Mutations in a minibinder against 30S ribosomal protein S3

This site on 30S ribosomal protein S3 asks a binder to cover a long helical surface, rich in aliphatic and aromatic side chains, while accommodating charged groups toward either end. Burying nonpolar surface is generally favorable, but burying a charge without a partner is costly. All structures and outcomes here are computed rather than measured, with binding judged from predicted complexes.

The target sequence is: MDYFIVFVTTVTGLYFHWWLYVRIKRWMDRDLALSLAGQDQARRDYMLERLDEARRQGVKRRDLPRWLERTAADYPAS

The starting minibinder, 88 residues long, is: HHHEDEEERRKLKERLIAIVEKAIEISNAQHAILTGLTSKEIYDFYAKSGNLKRAKEVVGVFLSIASAHQIGFNSILTSAFIKVKNLD

Computed backbone of the complex, before any changes:
């Protein structure tokens, strides 16, 4: 019984840290997209849409910076 | 009847407290290891582009969130054990 509670605590703690890790990585990808947009709200909205498109296409996280940089260069002048 | 029952209850409570302390110890060790690994990954992500100020800021936010979850989790565990022990 005592080892069961320790085991549950261990597994639950691992799950919470994994969940937080996944969320912070998603936030970091968003931060990258917005850093390429600067302060212009229209450009920021565009870059967030492009990030969603990259996710739909299944762009690997390691390729994401290059992909976003390319699409940022394609942004038409407002 | 009094002191015999009280001695058995005291020994049981000491055992339950030791179990909770062990669970918290393990939980704190996991927190330290996992946040250390994640913090290094976060820092390296921003450091590759030379953005060390941002690296430190994001690591700080992550550690704050992770610490809040850790404190809350251990508090819930401690409270649940104490309630179960006191129901006996």
């Amino acid at each position: 019984m005592d080892y069961f509670i320790v085991f549950v605590t261990t597994v639950t703690g691992l799950y919470f840290h994994w969940w937080l890790y996944v969320r912070i990585k998603r936030w970091m990808d968003r931060d990258l997209a917005l850093s390429l947009a600067g302060q212009d709200q229209a450009r920021r909205d565009y870059m967030l849409e492009r990030l969603d498109e990259a996710r739909r296409q299944g762009v690997k996280r390691r390729d994401l910076p290059r992909w976003l940089e390319r699409t940022a260069a394609d942004y038409p002048a407002s | 009847h009094h002191h015999e029952d009280e001695e058995e209850r005291r020994k049981l409570k000491e055992r339950l407290i030791a179990i909770v302390e062990k669970a918290i110890e393990i939980s704190n060790a996991q927190h330290a290891i996992l946040t250390g690994l994640t913090s290094k990954e976060i820092y390296d992500f921003y450091a590759k582009s030379g953005n060390l100020k941002r690296a430190k800021e994001v690591v700080g936010v992550f550690l704050s969130i992770a610490s809040a979850h850790q404190i809350g989790f251990n508090s819930i565990l401690t409270s649940a054990f104490i309630k179960v022990k006191n129901l006996d």

The binder lays two helices along the site. The first runs from a salt bridge between its Arg15 and target Asp2 to a hydrogen bond between its Tyr46 and target Asp31. The second runs back past target Trp27, Leu20 and Thr9. Each variant mutates the running best binder and is compared with it.

Following mutation of phenylalanine 62 to histidine, the binder is predicted to bind about as strongly as before. On the second helix, Phe62 lies against target Leu20 and Ile24, while the smaller, more polar histidine reaches only Leu20. A ring against that leucine may be enough, but with no gain the mutation is set aside.

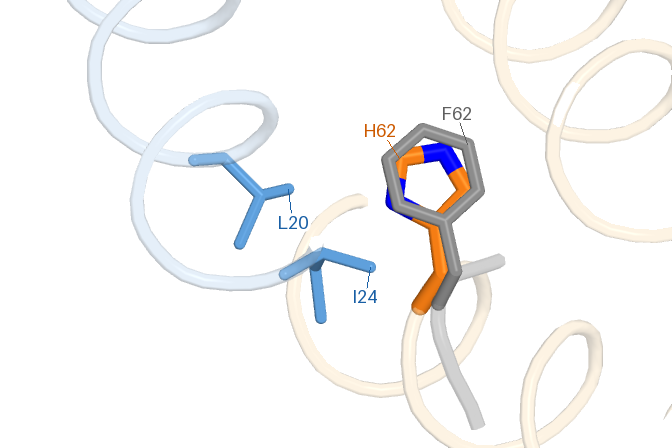
Phenylalanine 62 to histidine, with the old side chain gray, the new one orange, and target Leu20 and Ile24 blue. Only one of the repeated predictions is pictured each time, with dashes for its possible hydrogen bonds; a bond that most other predictions lack is treated as absent in the text.

Introduced into the first helix, isoleucine 42 to leucine gives a predicted affinity that is severely compromised. Ile42 sits against target Ile24 and Met28, whereas the leucine variant cannot be placed reliably on the target. These side chains are isomers, which suggests that shape matters here, and isoleucine stays.

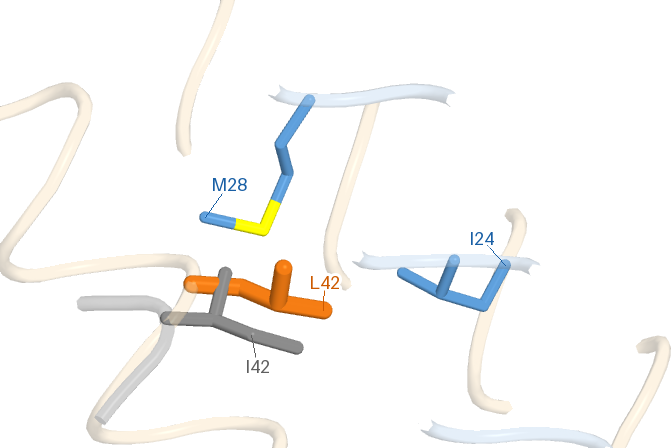
Isoleucine 42 to leucine, beside target Ile24 and Met28.

The glutamate 41 to tyrosine variant is expected to associate about as readily as the running best. This first-helix position trades a hydrogen bond to target Tyr21 for one to target Arg61, and the ring lies against target Tyr21, Lys25 and Met28. Binder Tyr46 and Ile65 lose some packing, perhaps cancelling the gain, and glutamate is retained.

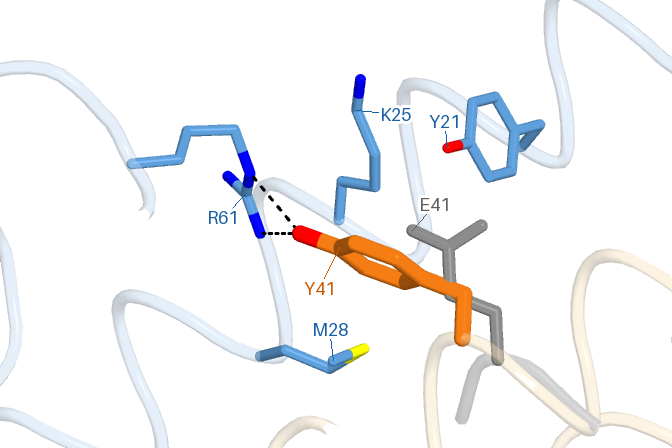
Glutamate 41 to tyrosine, among target Tyr21, Lys25, Met28 and Arg61.

After mutation of isoleucine 65 to phenylalanine, modelled binding is about as strong as before. Either side chain covers target Leu20 from the second helix, so the extra bulk seems unnecessary. A salt bridge appears between binder Glu41 and target Lys25 without evident benefit, and the mutation is not kept.

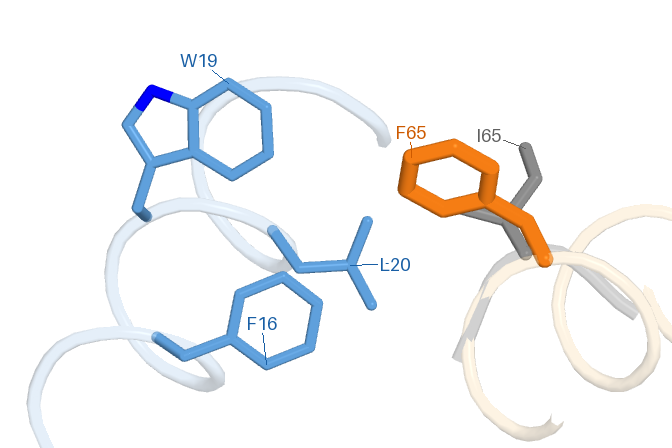
Isoleucine 65 to phenylalanine, near target Phe16, Trp19 and Leu20.

Mutating serine 49 to arginine improves the predicted affinity. The serine, late in the first helix, has no consistent partner, but arginine reaches target Pro65. The benefit plausibly comes from its length, since it adds packing and no salt bridge. Although binder Phe62 loses touch with target Ile24, this variant becomes the running best.

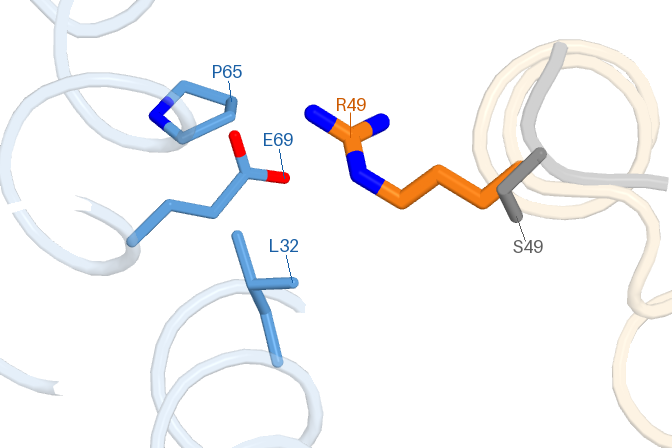
Serine 49 to arginine, with target Leu32, Pro65 and Glu69.

With phenylalanine 62 changed to tyrosine, the binder is computed to associate more readily than the running best. The ring still rests on target Leu20, and the hydroxyl has no evident partner, so the local contacts do not explain the gain. Elsewhere, binder Glu41 pairs with target Lys25, while binder Gln30 loses its packing against target Thr10. Tyr62 is carried forward with Arg49.

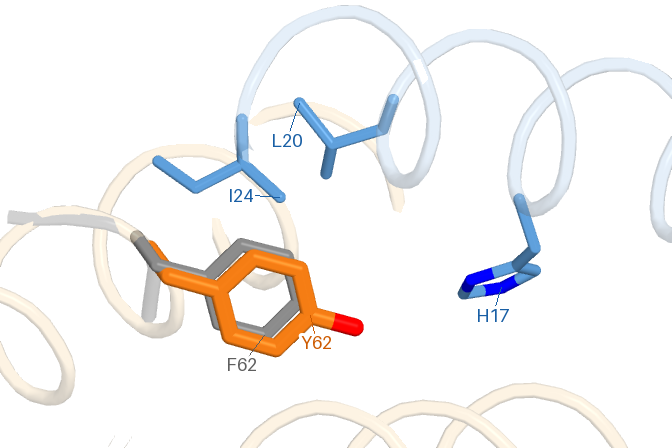
Phenylalanine 62 to tyrosine, beside target His17, Leu20 and Ile24.

Following mutation of isoleucine 42 to tryptophan, predicted binding is far weaker. The indole keeps target Ile24 and Met28 and adds Tyr21, but the neighboring salt bridge from binder Glu41 to target Lys25 disappears. Touching more residues need not mean fitting better, and the ring may be too bulky here. The variant is dropped.

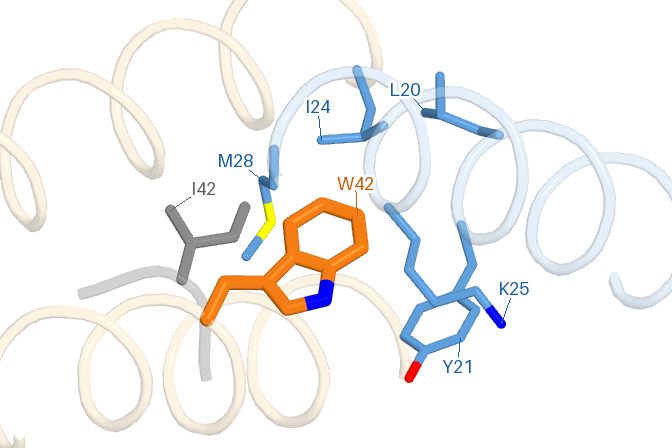
Isoleucine 42 to tryptophan, among target Leu20, Tyr21, Ile24, Lys25 and Met28.

Placed in the second helix, valine 58 to leucine lowers the computed affinity. Valine rests against target Trp27, and leucine also reaches target Met28, while binder Glu41 again loses its salt bridge. The longer side chain may disturb the packing where both binder helices meet the target, and valine stays.

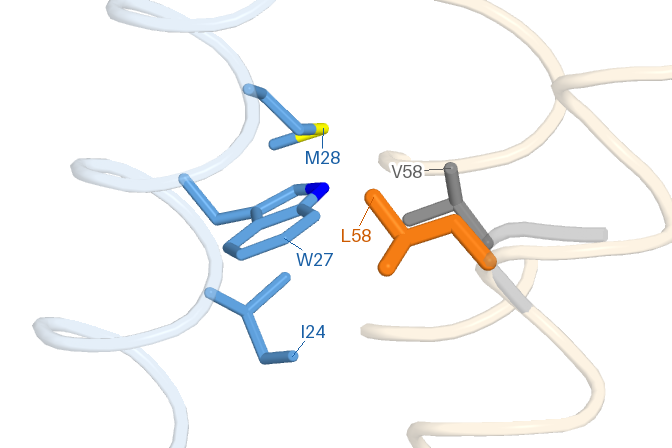
Valine 58 to leucine, with target Ile24, Trp27 and Met28.

The alanine 66 to isoleucine variant is predicted to associate about as readily as the running best. From the second helix, alanine only grazes target Leu20, whereas isoleucine meets target Phe16, His17 and Leu20. There appears to be room for a larger group but little reward for filling it, and the mutation is left out.

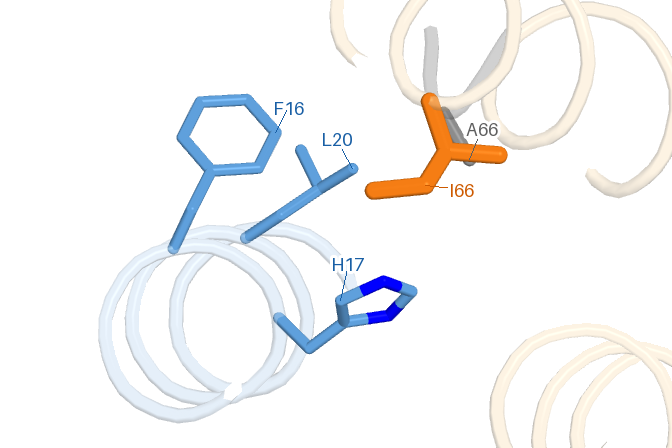
Alanine 66 to isoleucine, facing target Phe16, His17 and Leu20.

Once tyrosine 62 is mutated to isoleucine, the binder is expected to bind far more weakly. The side chain gives up target Leu20 and contacts Ile24 instead. Phenylalanine, histidine and tyrosine all reach Leu20, so a flat ring probably supplies something that a short, branched group cannot. Tyrosine remains.

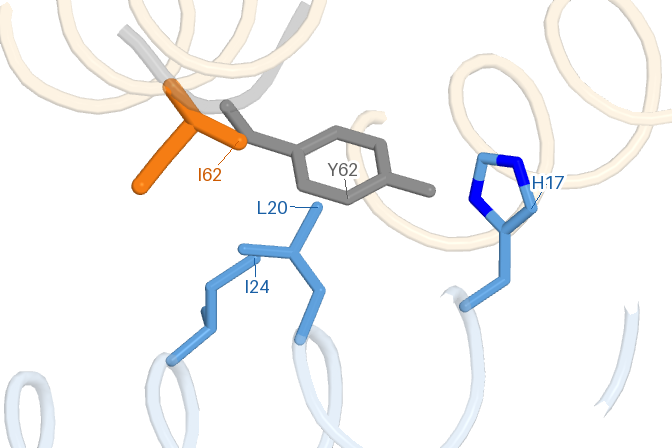
Tyrosine 62 to isoleucine, near target His17, Leu20 and Ile24.

Introduced into the second helix, histidine 69 to isoleucine leaves the predicted affinity essentially conserved. Both residues lie against target Phe16, which suggests that this contact requires neither a ring nor polar atoms. The running best is unchanged.

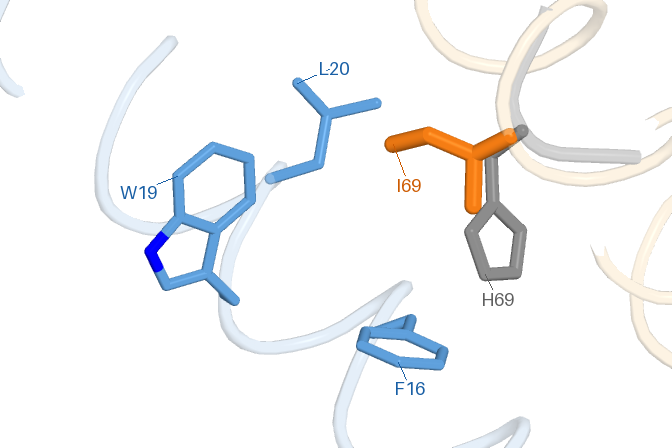
Histidine 69 to isoleucine, beside target Phe16, Trp19 and Leu20.

The isoleucine 42 to leucine variant, now made in a binder carrying Arg49 and Tyr62, is modelled as associating far less readily than the running best. Leucine touches target Ile24 and Met28 just as isoleucine does, so the contacts alone do not explain the loss. Moving the branch one carbon outward may spoil a close fit. Isoleucine is kept.

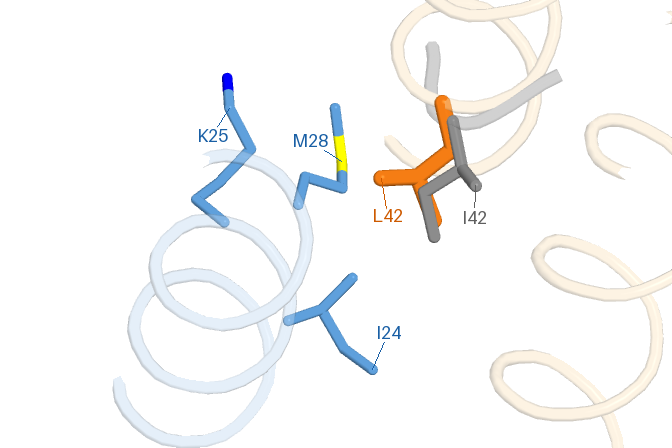
Isoleucine 42 to leucine, with target Ile24, Lys25 and Met28.

Following mutation of phenylalanine 45 to aspartate, the binder is predicted to bind about as strongly as before. Aspartate preserves this first-helix contact with target Met28 and adds a salt bridge to target Arg61. The charge pair may compensate for the lost aromatic surface, but the mutation is not adopted.

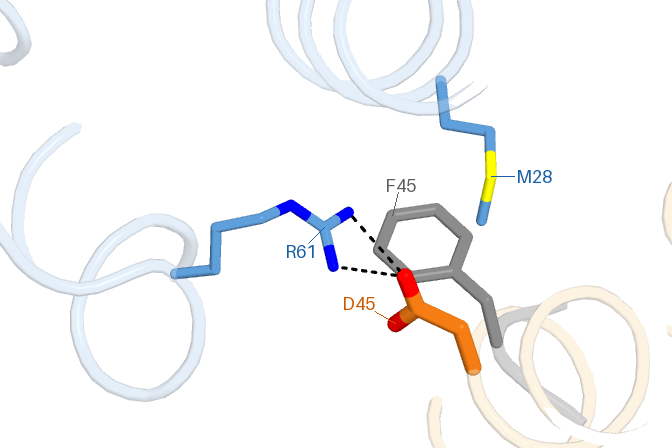
Phenylalanine 45 to aspartate, near target Met28 and Arg61.

Changing tyrosine 46 to isoleucine sharply reduces the computed affinity. Tyrosine lies against target Met28 and Asp31 and hydrogen bonds to the aspartate. Isoleucine, shorter and lacking a hydroxyl, makes no lasting contact, and binder Glu41 loses its salt bridge too. Tyrosine, which is retained, seems suited to this boundary between nonpolar and charged surface.

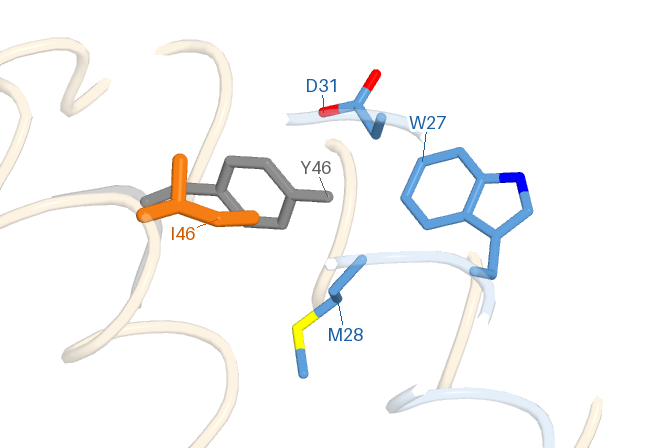
Tyrosine 46 to isoleucine, facing target Trp27, Met28 and Asp31.

A variant combining alanine 23 to leucine with tyrosine 46 to asparagine is expected to associate far less readily than the running best. On the first helix, Leu23 keeps target Thr9 and adds Ile5, while Asn46 only brushes target Met28 and loses the hydrogen bond to Asp31. Removal of the tyrosine is a plausible cause, given the previous variant, but neither mutation is tested alone. Both are discarded.

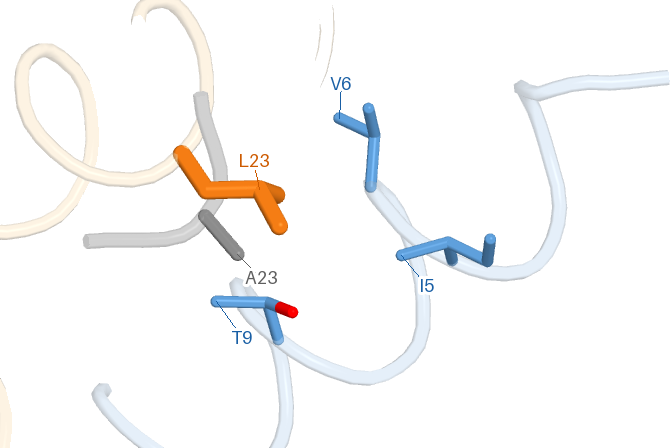
Alanine 23 to leucine, beside target Ile5, Val6 and Thr9.

After mutation of threonine 35 to lysine together with isoleucine 42 to tryptophan, predicted binding is far weaker. Beforehand, Thr35 on the first helix skims target His17 and Ile42 meets target Ile24 and Met28. Afterward, there is no dependable model of the complex. The tryptophan was very damaging alone and could account for this, leaving the lysine's effect unknown. Neither is kept.

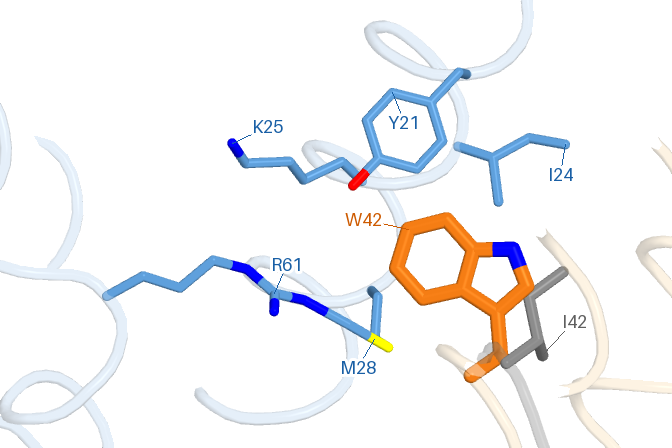
Isoleucine 42 to tryptophan, among target Tyr21, Ile24, Lys25, Met28 and Arg61.

Introduced together, isoleucine 19 to alanine and phenylalanine 73 to methionine improve the predicted affinity. On the first helix, Ile19 presses against target Asp2 and Ile5, which alanine only grazes. On the second, methionine keeps the phenylalanine's contact with target Thr9. Binder Lys22 and Ala23 take over from Ile26 against target Val6, and binder Leu77 gains target Ile5. Less bulk may let the helices settle better here, though the two effects cannot be separated. Both mutations are carried forward.

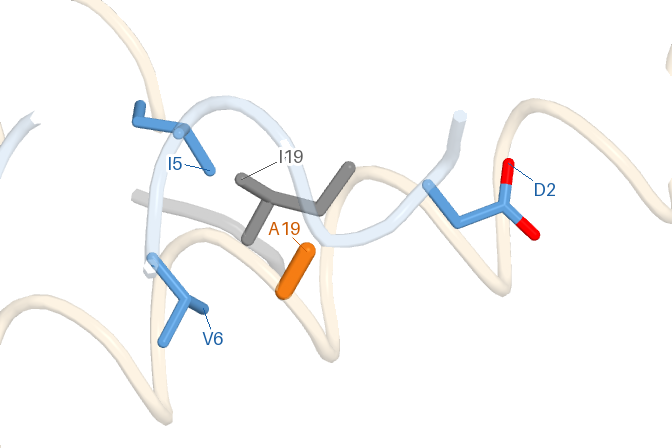
Isoleucine 19 to alanine, near target Asp2, Ile5 and Val6.

The best design overall carries Ala19, Arg49, Tyr62 and Met73. It ranks far above the start, and its interface is predicted with confidence.

Its sequence is: HHHEDEEERRKLKERLIAAVEKAIEISNAQHAILTGLTSKEIYDFYAKRGNLKRAKEVVGVYLSIASAHQIGMNSILTSAFIKVKNLD

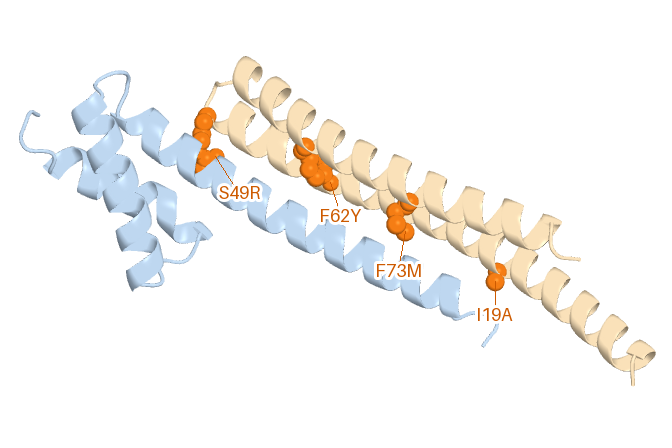
The final complex, with the target pale blue, the binder pale orange and the side chains that differ from the start as orange spheres.

The predictions favor a binder that fits closely along the target from Leu20 to Asp31. Among the positions tested, three appear to carry the interface: binder 42 wants isoleucine against target Ile24, binder 46 wants tyrosine spanning target Met28 and Asp31, and binder 62 wants a ring, preferably tyrosine, on target Leu20. A compact valine at binder 58 suits target Trp27. Salt bridges from binder Arg15 and Arg54 to target Asp2 and Asp31 flank the modelled site, although neither was tested.

Toward the edges, the predictions favor arginine at binder 49, though its contact with target Pro65 is not a steady feature of the final model, and alanine at binder 19 paired with methionine at 73. Binder positions 41, 45, 65, 66 and 69 each tolerate the one alternative tried, without clear gain. The changes to avoid in the binder, on these predictions, are leucine or tryptophan at 42, leucine at 58, and loss of the ring at 46 or 62, even when the replacement touches more of the target.